The target is a CENP-V/GFA domain-containing protein from Hyphomicrobiales.

Target sequence: MRIRTGSCLCGAVGYRVEGEPLRVGLCHCADCRKSSGSAFVFFAVWPRRAFSHSGEIATFAGRSFCPACGSRLFCLREDAAEIRLGSLDSPPTDLAGS

Starting antibody Fv, with heavy (HC) and light (LC) chains each numbered sequentially: VH: EVQLVESGGGLVQPGGSLRLSCAASGFTSGFTAAHWVRQAPGKGLEWVAYISYNVKNKYYADSVKGRFTISADTSKNTAYLQMNSLRAEDTAVYYCARRYDNGYEPLFVLAYWGQGTLVTVSS VL: DIQMTQSPSSLSASVGDRVTITCRASQSINSFLAWYQQKPGKAPKLLIYSASSLQSGVPSRFSGSRSGTDFTLTISSLQPEDFATYYCQQYIDYPYTFGQGTKVEIK

Folding the sequences together gives this model.
């Protein structure tokens, strides 16, 4: 089973997730569009216990980002970490073909 | 408040086997991921093995692959290291280490360490 | 595997000195870098995680920093209890790897 790593544009914030995601999805809701600046958010969900980050983050309405460069990274919930897959260090091609 | 206690070390001949245990108490999130790290006399630290909190993922250092097996009894919050085909270079103090994991703010760093158990492989 | 190159291997210092230990990763590890202190006959003790975050109960004279793949542990004013061996360790990916250690001895 693989580790996947991600980071913000400036490198101040990083994260890792262990194993396969619980689910993968696309969201076109207004909050996701406005918070990303994209027509959709490509995301996947891991158990919270499979996720860790390093570096200082800021959070708005559950959406965590790098305060230095603005990169949108993940949303943390009590039992889950939702990763914005565009923030992965390696392109998420294995998750997009599902 | 978190306590880790290793046991099972001892003197064994080359080619022999030992089983190490690491019992944990004080964690609030149930079984936490376990690591084994060893230190040969007068040498530095070497990571040996890992088992994930859900016991689905196991990884080993190349130096021990095929000879060592990590396992866990999650109901007892205990991790094990079965060491087979032991060699002189496996002589070390073996530490159990666990990450901080309260189910909410996990860190993958090795935050908690046991006292270590000595394994000596010698004729 | 990610190699951690630690320097120096040993140093001698007096109480009150500023001590700096460095560690370089062979590839990006972001800030997934820890520093440990180990005294003879004892288990390692976590000092710093995430490159610069101080573990609970660790004195504020210890600090960590990152510049790219270069990491630094600093002890601002060395105390008698700080004479020990220090290890850096990356924890971004398996196998976890340690630097070879830095022994800090009394001058």
């Amino acid at each position: 089973m693989r580790i996947r790593t991600g980071s913000c544009l400036c490198g101040a914030v990083g994260y890792r997730v262990e194993g396969e995601p619980l689910r993968v999805g696309l969201c076109h809701c207004a909050d996701c569009r406005k918070s990303s600046g994209s027509a959709f958010v490509f995301f996947a969900v891991w158990p919270r216990r499979a996720f860790s980050h390093s570096g200082e983050i800021a959070t708005f309405a559950g959406r965590s980002f790098c305060p230095a460069c603005g990169s949108r990274l993940f949303c943390l919930r009590e039992d889950a970490a939702e990763i914005r897959l565009g923030s992965l260090d390696s392109p998420p091609t294995d998750l997009a073909g599902s | 408040e978190v306590q880790l206690v290793e046991s099972g070390g001892g003197l064994v001949q080359p080619g022999g086997s030992l089983r190490l245990s690491c019992a944990a108490s004080g964690f609030t999130s149930g079984f936490t991921a376990a690591h084994w790290v060893r230190q040969a006399p007068g040498k530095g630290l070497e990571w040996v093995a890992y088992i994930s909190y859900n016991v689905k993922n196991k990884y080993y250092a190349d130096s021990v692959k095929g000879r060592f097996t990590i396992s866990a009894d999650t109901s007892k919050n205990t991790a094990y290291l079965q060491m087979n085909s032991l060699r002189a270079e496996d002589t070390a103090v073996y530490y159990c280490a666990r990450r901080y994991d309260n189910g909410y703010e996990p860190l993958f760093v090795l935050a908690y360490w046991g006292q270590g158990t000595l394994v000596t492989v010698s004729s | 595997d990610i190699q951690m190159t630690q320097s120096p291997s040993s140093l001698s210092a007096s109480v009150g000195d500023r001590v700096t230990i460095t560690c370089r990763a062979s590839q990006s590890i972001n800030s997934f870098l820890a520093w440990y202190q180990q005294k003879p006959g004892k288990a390692p003790k976590l000092l710093i995680y995430s490159a610069s975050s101080l573990q609970s109960g660790v004195p504020s004279r210890f600090s960590g920093s990152r510049s790219g793949t270069d990491f630094t542990l600093t002890i601002s004013s060395l105390q008698p209890e700080d004479f020990a061996t220090y290890y850096c360790q990356q924890y971004i990916d398996y196998p976890y790897t340690f630097g070879q250690g830095t022994k800090v001895e009394i001058k």

All structures and changes in binding are computed predictions, not measurements.

The first design combines LC Phe32→Leu and LC Tyr96→Glu. This variant is predicted to bind far less strongly than the starting antibody, which remains the reference, the best design so far. LC Phe32 lies across target Gly14–Arg16 and Ser52–Ser54, and LC Tyr96 hydrogen-bonds to target Arg16. The variant cannot be placed reliably on the target, and the loss of either ring could be responsible.

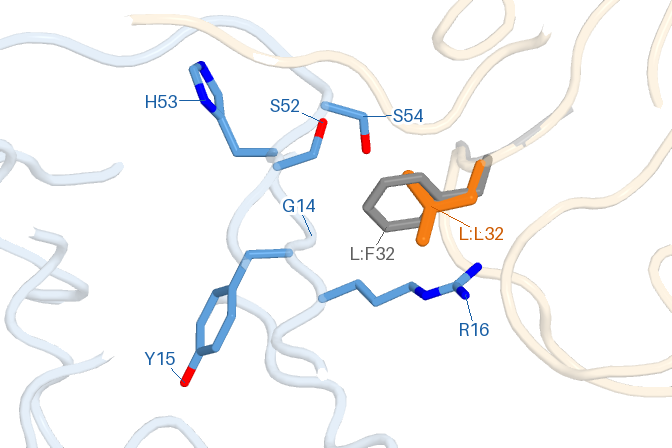
LC Phe32→Leu beside target Gly14–Arg16 and Ser52–Ser54, with the old side chain gray, the new one orange and target residues blue. These views use one predicted model apiece and draw its polar contacts as dashes; the description keeps to bonds found in a majority of the models.

HC Pro106→Thr is about neutral for predicted binding and is not kept. Packing shifts from target Arg48 to Arg49 while the backbone hydrogen bond to target Ser52 persists, suggesting that the loop does not depend on proline's rigidity.

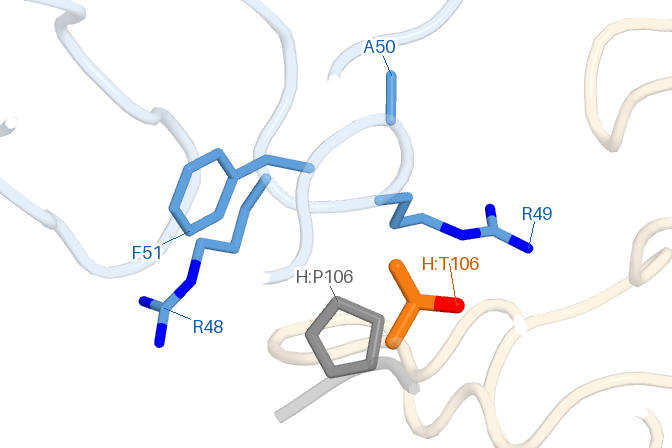
HC Pro106→Thr with target Arg48–Phe51.

HC Leu107→Ile with LC Tyr94→Asn lowers modelled binding. Either residue at HC 107 only grazes target Ser52. LC Tyr94 rests against target Ile3 and hydrogen-bonds to target Arg16 and Glu18, whereas the shorter asparagine keeps just a marginal contact with Ile3. Lost reach is a plausible cause, although the replacements are not tested separately.

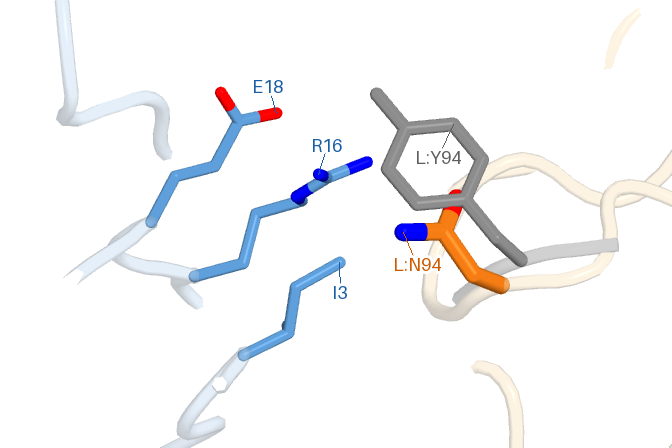
LC Tyr94→Asn with target Ile3, Arg16 and Glu18.

The variant with HC Leu107→Ser and HC Phe108→Arg is expected to engage the target far less strongly than the reference does. HC Phe108 nestles among target Arg16, Ala50, Phe51 and Ser52. No dependable complex emerges, but arginine would remove aromatic packing and could bring a positive charge near target Arg16.

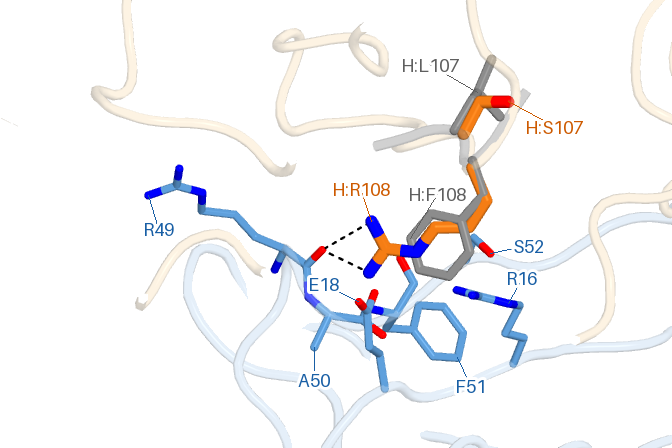
HC Leu107→Ser and HC Phe108→Arg with target Arg16, Glu18 and Arg49–Ser52.

A design with HC Leu107→Tyr and HC Phe108→Leu is predicted to bind far less strongly. Its position on the target is again uncertain. Leucine keeps HC 108 hydrophobic, so the flat phenylalanine ring may matter, though the added bulk at HC 107 could also be at fault.

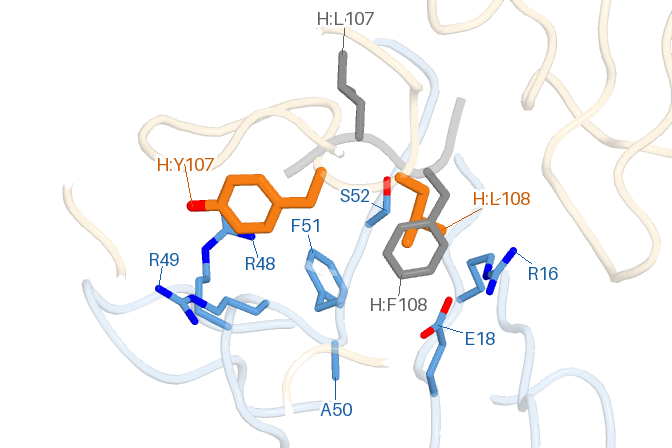
HC Leu107→Tyr and HC Phe108→Leu with target Arg16, Glu18 and Arg48–Ser52.

LC Asn30→His is favorable for computed binding and gives the new reference. Asparagine hydrogen-bonds to target Ser54 and the backbone of target Gly11 and Gly14. Histidine still lies against Gly14 but bonds instead to target Asp89 and the Gly6 backbone. Its ring appears to bridge these partners while fitting the flat surface that glycine leaves exposed.

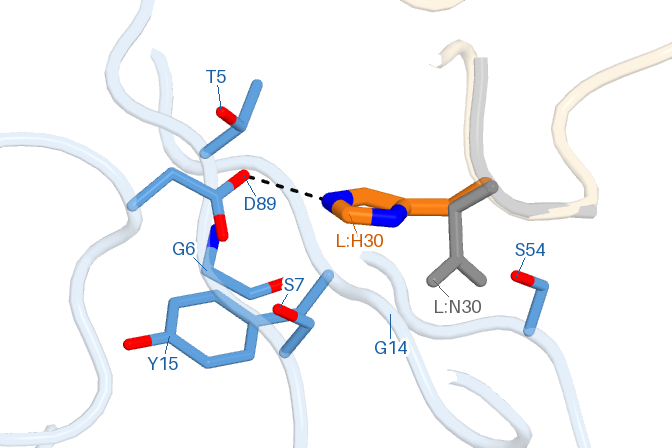
LC Asn30→His with target Gly6, Gly14, Ser54 and Asp89.

Here LC Asp93→Lys lowers predicted binding. Aspartate sits against target Ile3, while lysine only brushes target Ile3 and Arg16. Looser packing and a positive charge near arginine may both contribute.

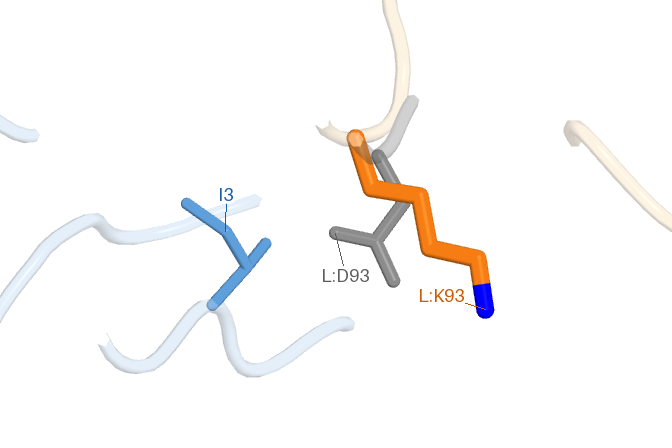
LC Asp93→Lys with target Ile3.

With HC Pro106→Thr and LC Ser50→Asn, the binder is modelled to engage the target more strongly than the reference does, and both are carried forward. HC Thr106 preserves the contacts that proline makes in this background, with target Arg49 and Ser52. LC Asn50 packs against target Ser54, which serine scarcely reaches. Because threonine alone is neutral in the starting antibody, asparagine is the likelier source of the gain.

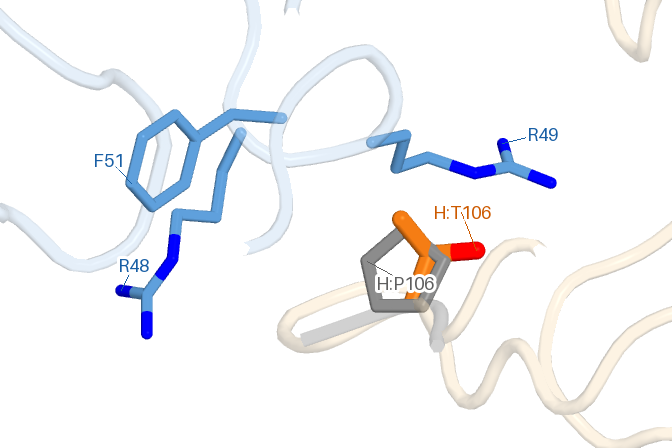
HC Pro106→Thr with target Arg48, Arg49 and Phe51.

The HC Asn102→Ser, HC Glu105→Trp variant is expected to bind less strongly. Neither original residue has a stable target contact, nor does the serine. Tryptophan adds packing against target His53, but HC Arg99 now lies near target Arg49 instead of Arg16, hinting at a shifted loop. The contacts do not clearly explain the loss.

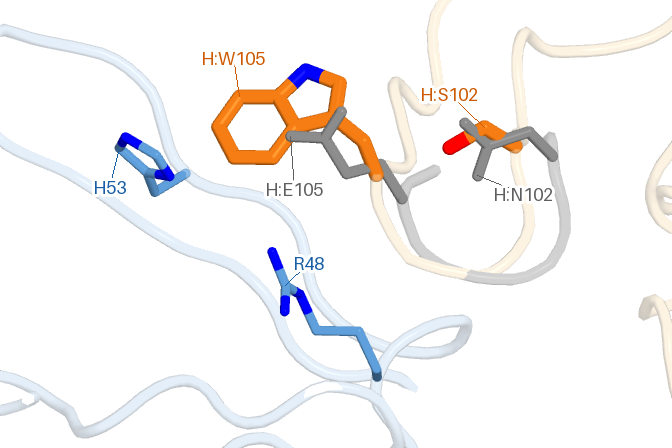
HC Asn102→Ser and HC Glu105→Trp with target Arg48 and His53.

HC Ser29→Tyr with LC His30→Arg is highly unfavorable for predicted binding. HC Tyr29 makes a backbone hydrogen bond to target Arg49, and LC Arg30 bonds to target Ser7 and forms a salt bridge with target Asp89. However, histidine's contacts with target Gly6 and Gly14 disappear, as do the bonds from LC Arg66 to target Gly11 and from LC Tyr94 to target Arg16. The long arginine may unsettle the surrounding interface, though its effect is not isolated.

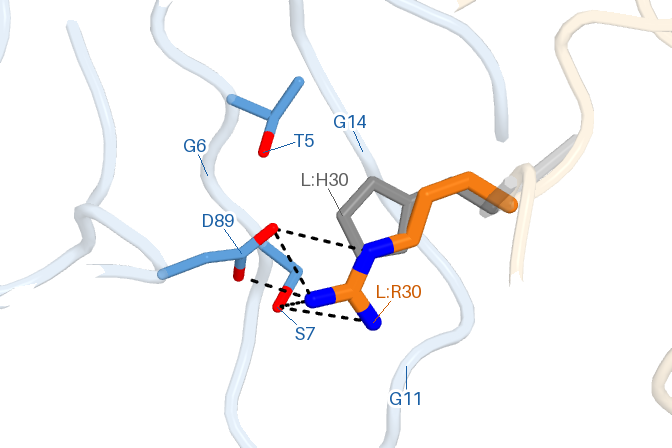
LC His30→Arg with target Gly6, Ser7, Gly11, Gly14 and Asp89.

Together, HC Phe31→Thr and LC Ile92→Tyr lower computed binding. HC 31 keeps its backbone bond to target Arg49, and LC Tyr92 adds a hydrogen bond to the existing packing with target Thr5, but LC Asp93 loses its packing against target Ile3. Crowding by tyrosine or removal of the HC ring might outweigh the new bond.

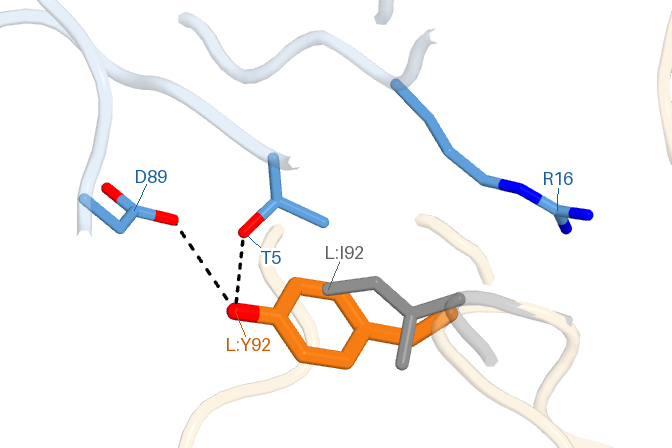
LC Ile92→Tyr with target Thr5, Arg16 and Asp89.

The design with HC Tyr104→Val and HC Glu105→Thr is predicted to engage the target about as strongly as the reference, which stays unchanged. Tyrosine's packing with target Glu78 gives way to a valine backbone bond to target Arg48, which threonine also skims. This part of the loop seems to tolerate smaller side chains.

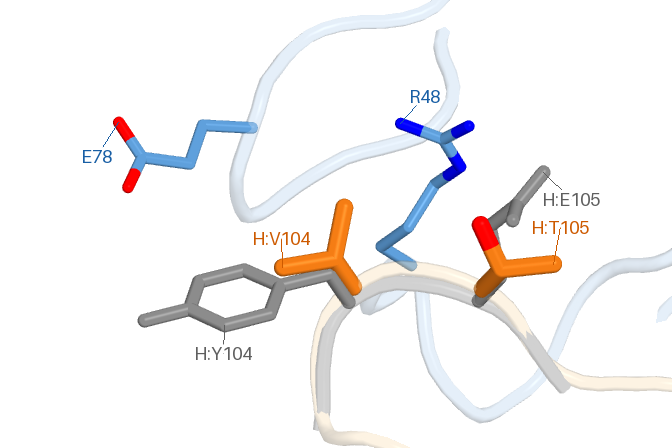
HC Tyr104→Val and HC Glu105→Thr with target Arg48 and Glu78.

The variant carrying HC Arg99→Asp and HC Asn102→Ser is expected to bind more strongly and becomes the reference. HC Arg99 forms a salt bridge with target Glu18 but also sits close to the positively charged target Arg16. Aspartate makes no lasting contact, while HC Ser102 gains a backbone bond to target Arg49 that it lacks in the earlier tryptophan design. Relief of repulsion and the new bond may together outweigh the lost salt bridge.

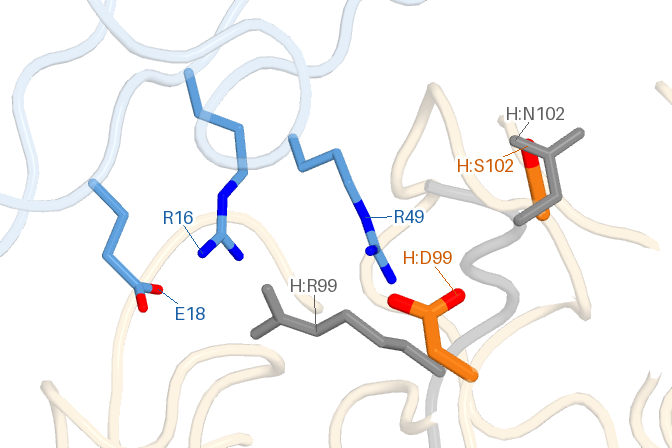
HC Arg99→Asp and HC Asn102→Ser with target Arg16, Glu18 and Arg49.

HC Glu105→Tyr with LC Tyr91→Leu is strongly unfavorable for modelled binding. In the current reference, HC Glu105 forms a salt bridge with target Arg48, which tyrosine exchanges for packing. LC 91 loses its backbone bond to target Arg16. The bond from HC Ser102 to target Arg49 and a salt bridge from LC Asp93 to target Arg2 also vanish, suggesting a broad disturbance that cannot be assigned to one replacement.

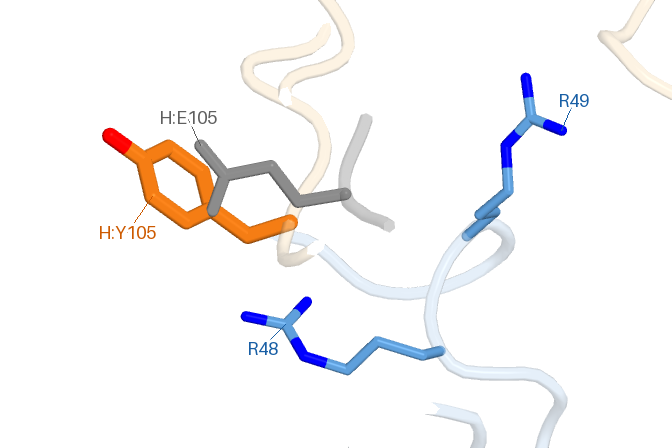
HC Glu105→Tyr with target Arg48 and Arg49.

Here HC Thr106→Val and LC Asn50→Ser lower predicted binding. Valine still lies against target Arg49 but lacks a hydroxyl, and threonine's bond to that residue's backbone is lost. Serine gives up most of the contact with target Ser54. Either loss could matter, and new polar contacts with target Arg48, Arg49 and Ser52 apparently do not compensate.

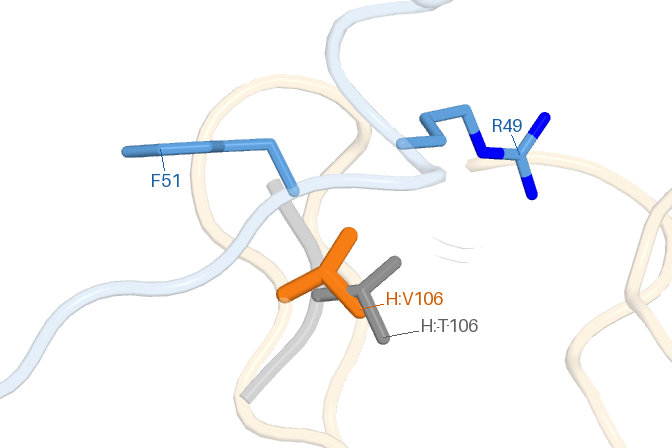
HC Thr106→Val with target Arg49 and Phe51.

The LC His30→Asn variant is computed to engage the target less strongly than the reference does. Asparagine recovers its bonds to target Gly11, Gly14 and Ser54 at the expense of those to target Gly6 and Asp89. This single reversal supports the advantage of histidine in a second background.

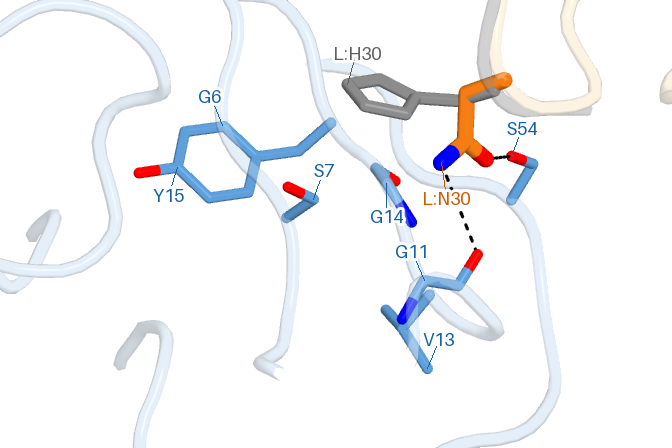
LC His30→Asn with target Gly6, Gly11, Gly14 and Ser54.

The best design overall carries HC Arg99→Asp, HC Asn102→Ser, HC Pro106→Thr, LC Asn30→His and LC Ser50→Asn. It is predicted to bind far more strongly than the starting antibody, with a confidently modelled interface.

Final sequence: VH: EVQLVESGGGLVQPGGSLRLSCAASGFTSGFTAAHWVRQAPGKGLEWVAYISYNVKNKYYADSVKGRFTISADTSKNTAYLQMNSLRAEDTAVYYCARDYDSGYETLFVLAYWGQGTLVTVSS VL: DIQMTQSPSSLSASVGDRVTITCRASQSIHSFLAWYQQKPGKAPKLLIYNASSLQSGVPSRFSGSRSGTDFTLTISSLQPEDFATYYCQQYIDYPYTFGQGTKVEIK

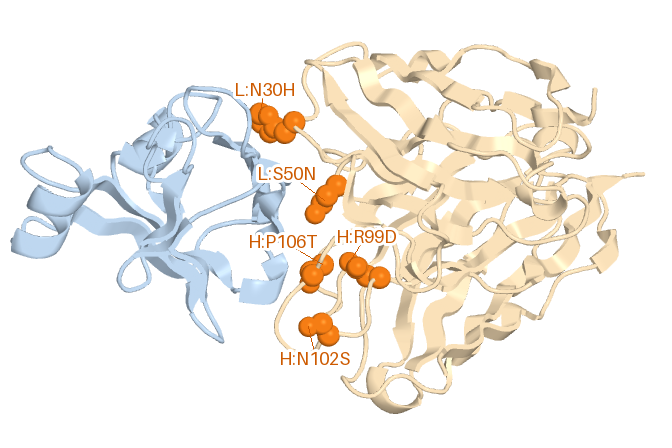
The final complex, with the target pale blue, the binder pale orange and side chains that differ from the start as orange spheres.

The predictions favor an aromatic core over target Gly14–Glu18 and Ala50–Ser54. HC Phe108 and LC Phe32 supply packing, while LC Tyr91, LC Tyr94 and LC Tyr96 hydrogen-bond to target Arg16. Every design that replaces one of these fares worse, although each also carries a second replacement.

Around that core, they favor compact polar side chains. The clearest case is histidine at LC 30, which reaches target Gly6 and Asp89. Paired replacements support asparagine at LC 50 against target Ser54, serine at HC 102 and threonine at HC 106 beside target Arg49, and aspartate over arginine at HC 99.

On this arginine-rich surface, the predictions argue against adding positive charge, as at LC 30, LC 93 or HC 108, and against new bulky rings at HC 105, HC 107 or LC 92. An extra contact appears to be worth little when neighboring ones are lost.